# Shaping a minibinder against a Paracoccaceae protein

The target is an NADH:ubiquinone oxidoreductase intermediate-associated protein 30 domain-containing protein from Paracoccaceae, possibly just one domain of it. The site is built mostly from loops, which mix aromatic and aliphatic side chains with glycines and serines.

Target sequence: MKTITASLFTLLLLLTNGSAMADNLIKTGQWAYLADTVMGGISEGTAQFEDQGTSQVIRLSGEVSTANNGGFIQVRSPVVWEAAKGKTGIKLMVKGNGDLYYLHIRSTNTRLPWHYYQQSFQTNGSWNEVRLPFEAFVKSSSLLRTTLNQSKIKTIGIVAYGKDYTADVSVKSLEFY

The starting minibinder, 63 residues long: QYTIEDMFKEIMMMGNLTPRQQKQIEAAYEAFKELEESGELSREEAIKKFEERAAEIFLEDNQ

The predicted pose of the binder on its target:
Amino acid sequence: MKTITASLFTLLLLLTNGSAMADNLIKTGQWAYLADTVMGGISEGTAQFEDQGTSQVIRLSGEVSTANNGGFIQVRSPVVWEAAKGKTGIKLMVKGNGDLYYLHIRSTNTRLPWHYYQQSFQTNGSWNEVRLPFEAFVKSSSLLRTTLNQSKIKTIGIVAYGKDYTADVSVKSLEFY
Amino acid sequence: QYTIEDMFKEIMMMGNLTPRQQKQIEAAYEAFKELEESGELSREEAIKKFEERAAEIFLEDNQ
């Protein structure tokens, strides 16, 4: 009596070979939503992760409120550090509701929760590439070194903050260049 | 122009503080704001000294 044994032969032919997938943090990252509600703020937002075959879009949307010492919603991901070493900056493909949004970068030198380096970017109703050179990022505190050391980046956040407004921003690529 | 109030708001918003840390940092804010208003500290000095105190409060064994 012969038992049919299904041979589980999964040929893991990874066409990515790491390069293209490792380059786009929107696809390769571990994005988590975070809002001021962790400290009693009242902003109401969401992060939607839309998988479109070979592309993925993160949409951060909601109502930002500065009440109760709040004022932000964001999504945050760890960074594959090798990708930023020797690079000049971050390029994004973004779309939004015409407002300003921010990247917040934290590194091994940003030890306090309110320490980060930031740069804003403008949105409009169409997909646009924006380029954010590392040298143009601004420290959040006089206690930080003026220059961001990109080789030591730990996390990147896509952030809506600083005022009362409706946030609606989508990002489909985020890459070091 | 960046103010001591701007730094205070940032710390309160981003700091993930316990209620006790919030009260201690509020007291520090009021103290350094008064030193700035009296002219004893410049705006930049008041901001820096306030933040240094807030960092000490945050970093002291947490709560």
């Amino acid at each position: 009596m012969k038992t049919i044994t299904a041979s589980l032969f999964t040929l893991l032919l990874l066409l990515t070979n790491g390069s293209a997938m490792a380059d786009n943090l929107i696809k390769t990252g571990q994005w988590a939503y975070l809002a001021d509600t962790v400290m009693g703020g009242i902003s109401e937002g969401t992060a939607q992760f839309e998988d479109q075959g070979t592309s993925q879009v993160i949409r951060l949307s909601g109502e930002v409120s500065t009440a109760n010492n709040g004022g932000f919603i964001q999504v945050r991901s760890p960074v594959v550090w090798e990708a930023a070493k020797g690079k000049t900056g971050i390029k994004l493909m973004v779309k939004g509701n015409g407002d300003l949004y921010y990247l917040h970068i934290r590194s091994t030198n940003t030890r306090l929760p309110w320490h980060y380096y930031q740069q804003s970017f403008q949105t409009n109703g169409s997909w646009n590439e924006v380029r954010l050179p590392f040298e143009a990022f601004v420290k959040s505190s006089s206690l930080l070194r003026t220059t961001l050391n990109q080789s030591k980046i730990k996390t990147i956040g896509i952030v809506a903050y600083g005022k009362d407004y409706t946030a609606d921003v989508s990002v489909k690529s985020l890459e070091f260049y | 122009q960046y103010t001591i109030e701007d730094m205070f708001k940032e710390i309160m918003m981003m700091g993930n503080l316990t209620p006790r840390q919030q009260k201690q940092i509020e007291a520090a804010y009021e103290a350094f704001k008064e030193l700035e208003e009296s002219g004893e500290l410049s705006r930049e000095e008041a901001i820096k000294k306030f933040e240094e105190r807030a960092a000490e409060i945050f970093l002291e064994d947490n709560q």

Every structure and binding effect here is inferred by computation, not measured. Each step makes several swaps in the binder and is compared with the baseline, the best design so far.

## Helix 1, helix 3 and the loop after helix 1

The binder's M13 lies against the target's G70, G71, F72 and Y161, while its L17 grazes the target's M39 and W114. Which direction does binding move with M13Q and L17I? Sharply downward, the prediction says, and no reliable pose emerges. Polar glutamine may suit that aromatic patch poorly, though either swap could be responsible.

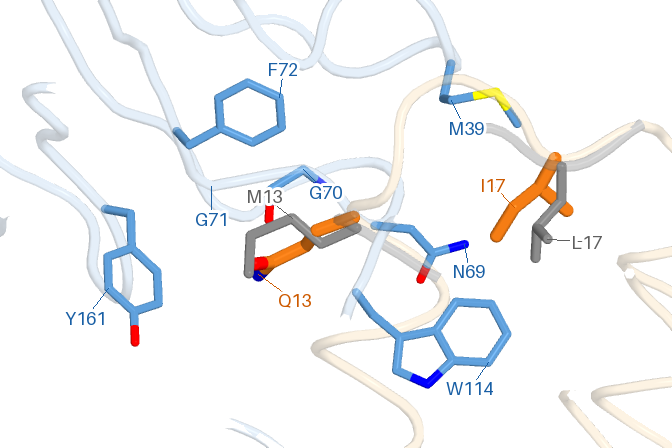
M13Q and L17I overlaid on the baseline pose near the target's M39, F72 and Y161, with old side chains gray, new ones orange and target residues blue. Dashes in these pictures mark polar contacts in a single prediction; a bond that most other predictions lack is treated as absent in the text.

On helix 3, E51 hydrogen-bonds to the target's W114, H115 and S141 and touches L143, while A55 meets the target's L112. Do E51K and A55I improve binding, or are they a liability? They're a large predicted liability, leaving no dependable pose. Lysine's side chain cannot accept hydrogen bonds as glutamate's does, which probably breaks that network.

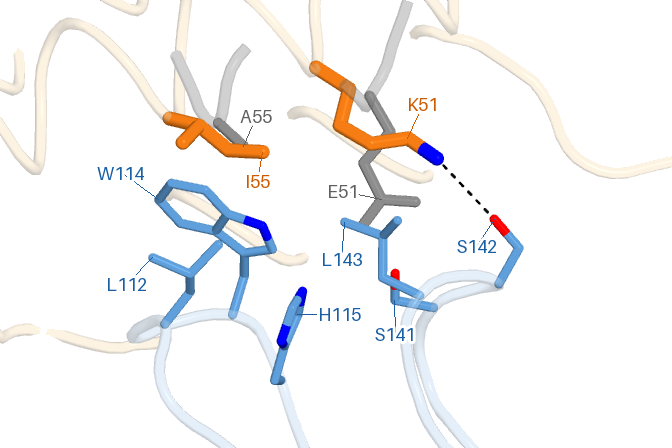
E51K and A55I beside the target's L112, W114, H115 and S141.

The binder's E52, like E51, rests on the target's L143. Would E51K with E52W strengthen the grip? No, the modelled grip is far weaker, and the binder cannot be confidently placed. E51K, shared with the previous step, is the natural suspect.

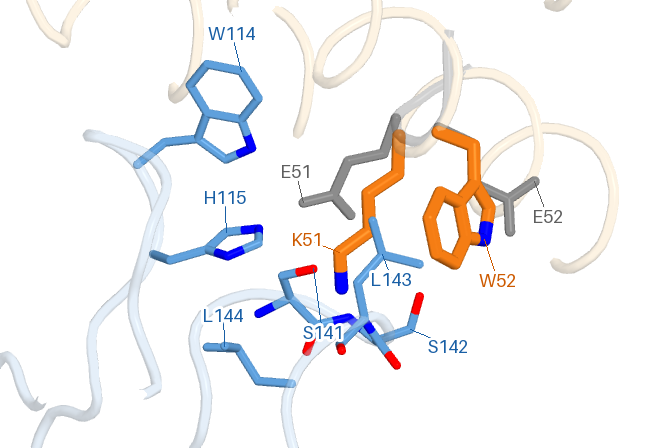
E51K and E52W overlaid on the baseline pose near the target's H115, S141 and L143.

The binder's loop residue N16 touches the target's M39, and A54 on helix 3 sits against the target's W114. Where does binding go with N16F and A54Y? Far downward in the prediction, with no trustworthy pose. Tyrosine may be too large for the space alanine occupies.

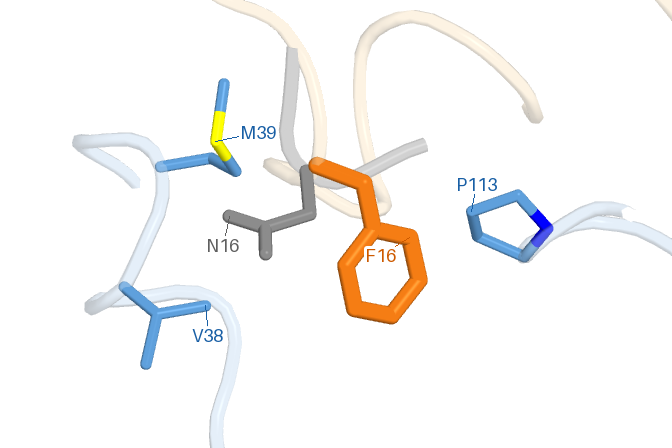
N16F overlaid on the baseline pose near the target's V38, M39 and P113.

On helix 1, I11 and M12 contact the target's W114 and N69 respectively; on helix 3, K48 joins E51 against the target's L143. Are I11E, M12L, K48G and E51K an improvement or a liability? A severe liability, as computed, and no clear pose remains. Besides losing the E51 carboxylate, the binder trades a hydrophobic contact for a charge and gains a glycine that could loosen its helix.

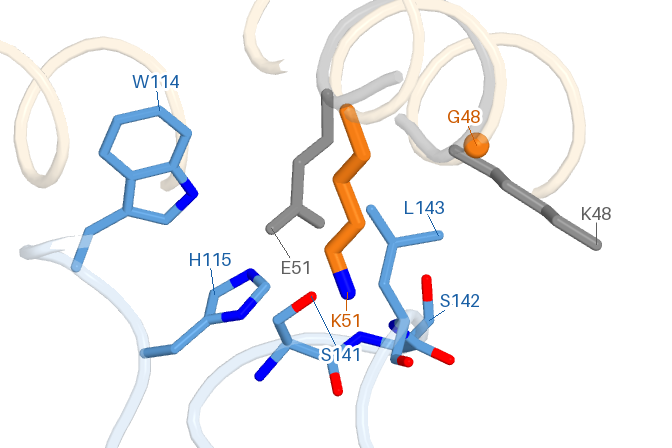
E51K and K48G overlaid on the baseline pose near the target's W114, H115 and L143.

Would the gentler pair M12L and E51D, at the contact with the target's N69 and at its hydrogen-bonding cluster, strengthen the grip? No, predicted binding is far weaker. Both new residues keep the old partners, although the binder's M14 loses the target's Y116. Shorter aspartate might pull the binder out of position, but the contacts do not explain so large a drop.

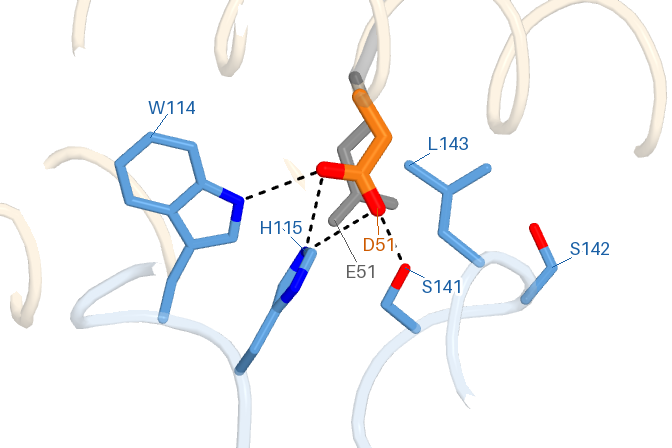
E51D among the target's W114, H115, S141 and L143.

The binder's loop residues Y2 and L17 only brush the target, the first at S140 and the second at M39 and W114. Which way does binding move with Y2F and L17K? Downward, by prediction. F2 has no lasting contact and K17 merely skims the target's M39. The binder's E10 and A54 also lose their packing against the target's Y116 and W114, suggesting that peripheral residues influence how the helices sit.

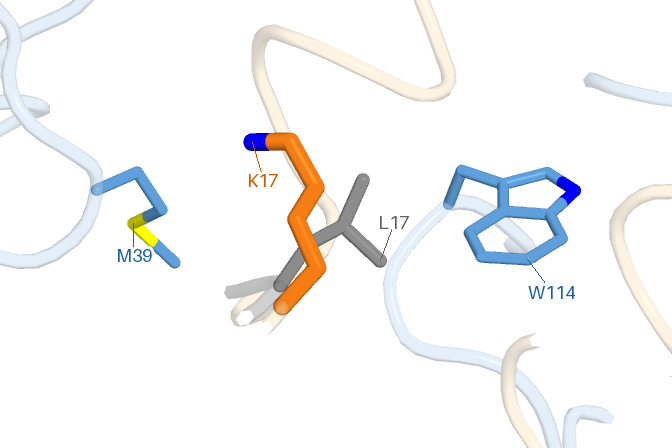
L17K near the target's M39 and W114.

N16D changes the binder's contact with the target's M39, and E51T its hydrogen-bonding glutamate. Does the pair help binding or hurt it? It hurts badly in the model, and the pose changes. D16 forms a salt bridge with the target's R76, while T51 trades its hydrogen bonds for contact with the target's L112. Threonine is probably too short to hold the original network together.

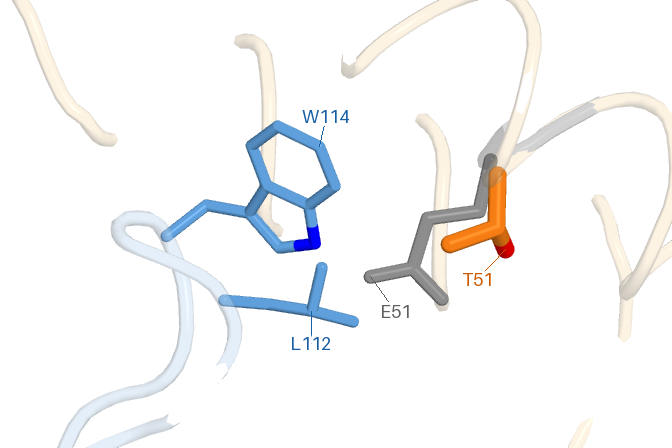
E51T near the target's L112 and W114, with the old binder overlaid on the new pose.

## Around the target's W114 and F72

F58 on helix 3 covers the target's L112, P113 and W114. The binder's M12 and N16 meet the target's N69 and M39, with its L17 at the fringe. Would M12Q, N16Y, L17F and F58Y tighten the grip? No, it is predicted to weaken. Q12, Y16 and Y58 keep the same partners, and F17 settles onto the target's W114 as the binder's A54 loses it. The added bulk may simply redistribute the packing.

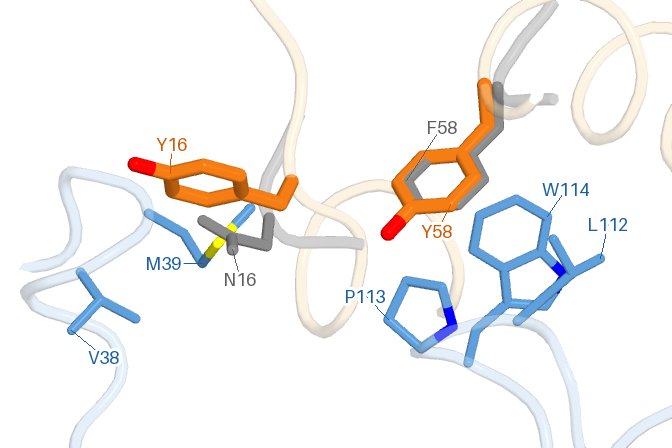
F58Y and N16Y with the target's M39, L112, P113 and W114.

M14 on helix 1 nestles among the target's F72, W114, Y116 and Y161. The binder's I11 and, faintly, L17 also reach that tryptophan, and its A55 meets the target's L112. Which direction do I11Y, M14W, L17I and A55I take binding? Steeply downward, as modelled, with no credible pose. Rigid rings probably fit poorly where slimmer chains lay among the target's aromatics.

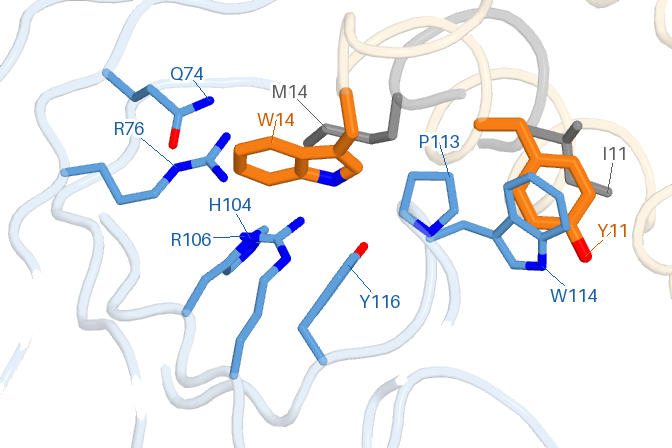
M14W and I11Y near the target's H104, R106, W114 and Y116.

The binder's G15, just past helix 1, grazes the target's P113 and W114, on the loop that A54 and F58 also contact; N16 touches the target's M39. Are G15P, N16T, A54R and F58W a gain or a liability? A major predicted liability, without a settled pose. Proline may distort the binder's turn, while arginine and tryptophan could crowd the target's loop.

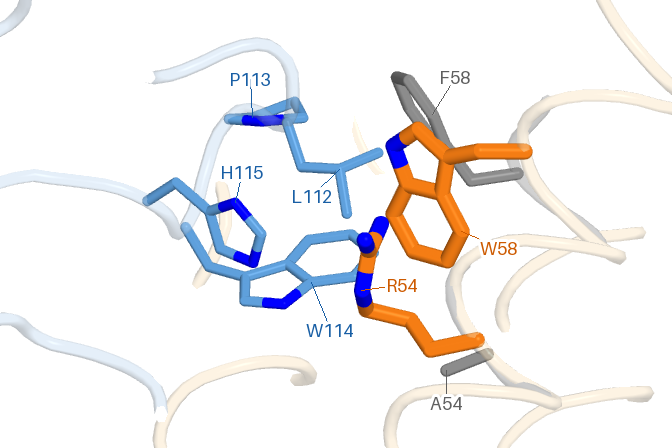
F58W and A54R overlaid on the baseline pose by the target's L112, P113 and W114.

The binder's Y2 skims the target's S140, and its M13 covers the patch around the target's F72. Would Y2W and M13V strengthen the grip? No, the computed grip is much weaker, and the binder sits differently. W2 finds the target's L143, but V13 has no stable partner. Short, branched valine likely lacks methionine's reach.

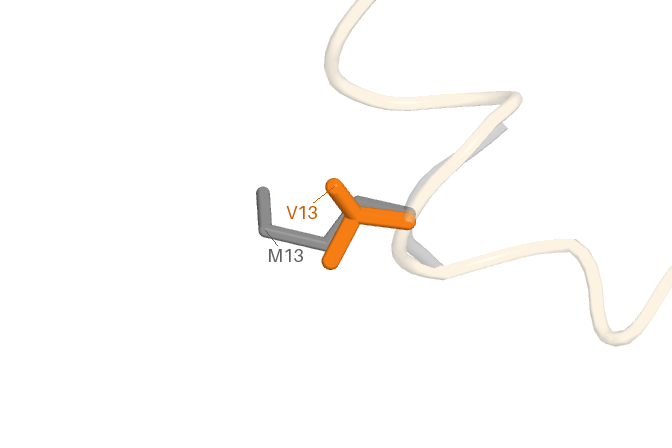
M13V, with the old binder overlaid on the new pose.

The binder's I11, E51 and F58 all contact the target's W114, and its N16 meets the target's M39. Where does binding head with I11V, N16V, E51D and F58Y? Downward, the model suggests. V16 scarcely reaches that methionine, while the others keep their partners. Retaining a contact apparently does not guarantee an equally good fit.

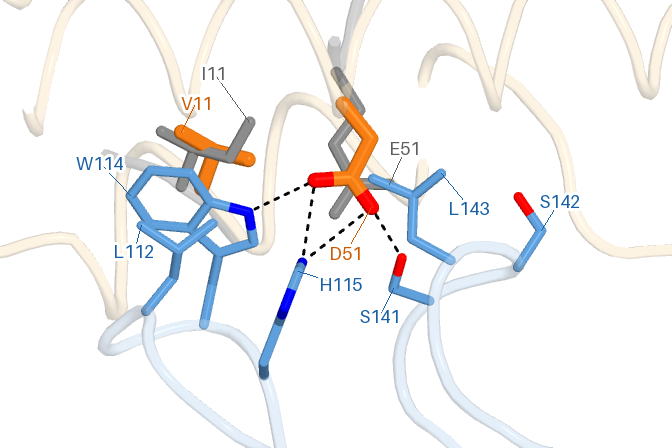
E51D and I11V beside the target's W114, H115 and S141.

## Helix 1 and its neighbors

E10 on helix 1 hydrogen-bonds to the target's Y116 and lies against it. On helix 2, Q22 brushes the target's M39 and A31 has no steady contact; on helix 3, K48 rests on the target's L143. Do E10K, Q22K, A31K and K48R improve binding, or are they a liability? They improve predicted binding, and all four enter the baseline.

K10 now leans on the target's S140 and hydrogen-bonds to its backbone, and K22 bonds to the backbone of the target's M39. R48 only grazes the target's L143, while the binder's M7 gains contact with the target's S141. Long lysines can donate hydrogen bonds to exposed backbone carbonyls, which may explain the gain, though no swap is tested alone.

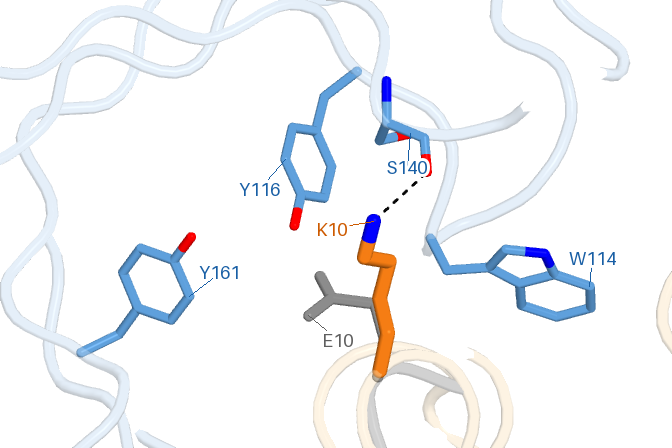
E10K with the target's W114, Y116, S140 and Y161.

The binder's I11 and A54 lie by the target's W114, its M13 by the target's F72, and its Y2 lightly against the target's S140. Would Y2N, I11M, M13L and A54F strengthen the new baseline's grip? No, it is expected to be far weaker, and no convincing pose appears. Branching at position 13 or a ring at 54 could spoil the fit despite being hydrophobic.

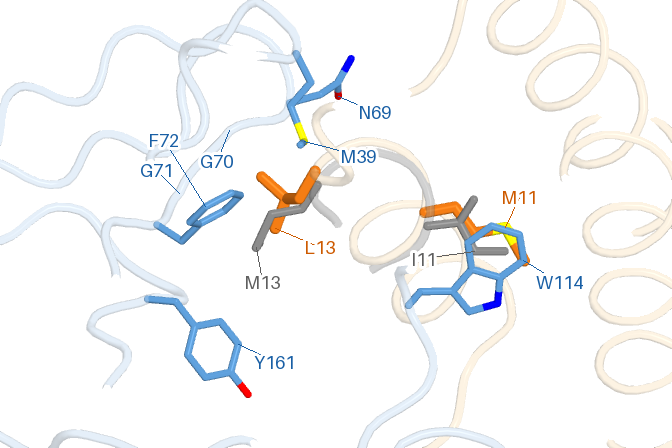
M13L and I11M overlaid on the baseline pose near the target's G70, G71, F72 and W114.

The binder's M12 touches the target's N69, while its G15 just skims the target's M39, P113 and W114. Which direction does binding move with M12L and G15A? Upward in the prediction, so both join the baseline. L12 keeps its partner and A15 fits against the target's P113 and W114, although the binder's N16 loosens from the target's M39. Alanine's methyl group plausibly fills a small gap, but leucine may contribute too.

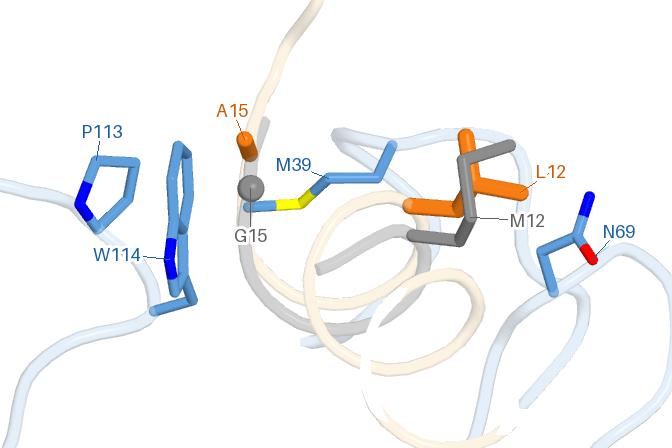
G15A and M12L near the target's M39, N69, P113 and W114.

In this baseline, K10 touches the target's W114 and bonds to its S140 backbone, and E51 holds its hydrogen bonds. N16 grazes the target's V38 and M39, and A54 the target's W114. Are K10R, N16E, E51R and A54I an improvement or a liability? A large computed liability, with no reliable pose. A positive charge at position 51 is again a likely cause.

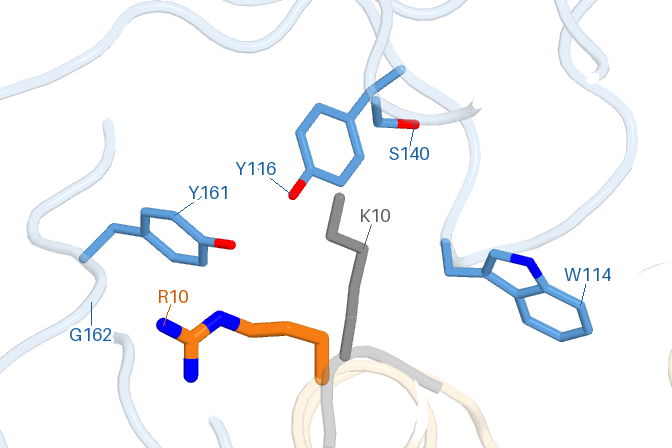
K10R overlaid on the baseline pose near the target's W114, Y116 and S140.

## The whole interface

The best design carries E10K, M12L, G15A, Q22K, A31K and K48R, and is predicted to bind far better than the start.

Its sequence: QYTIEDMFKKILMMANLTPRQKKQIEAAYEKFKELEESGELSREEAIRKFEERAAEIFLEDNQ

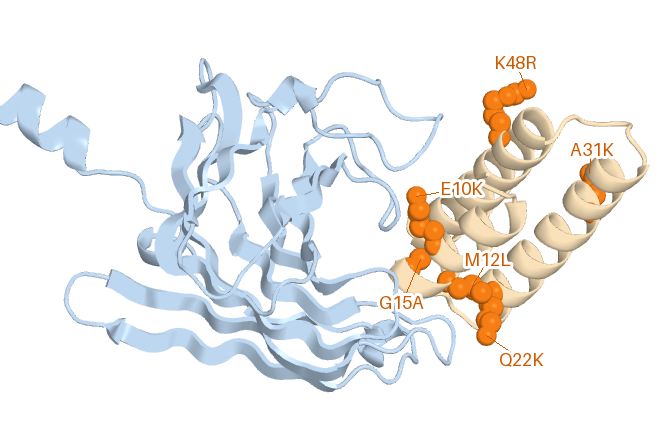
The final complex, with the target pale blue, the binder pale orange and side chains that differ from the start as orange spheres.

The predictions favor a binder that surrounds the target's W114 with closely fitted nonpolar groups: isoleucine at 11, methionine at 14, alanine at 15 and phenylalanine at 58. Flexible, unbranched M13 covers the target's G70, G71 and F72, and L12 meets the target's N69. On helix 3, A55 and L59 rest on the target's L112.

For polar contacts, they favor glutamate at 51, bonding to the target's W114, H115 and S141, and lysine at 10, reaching the target's S140 backbone.

Because swaps always come in groups, each warning is an inference. Still, the predictions argue against shortening the binder's E51 or reversing its charge, replacing M13, enlarging A54 or A55, and putting large rings at positions 11 and 14.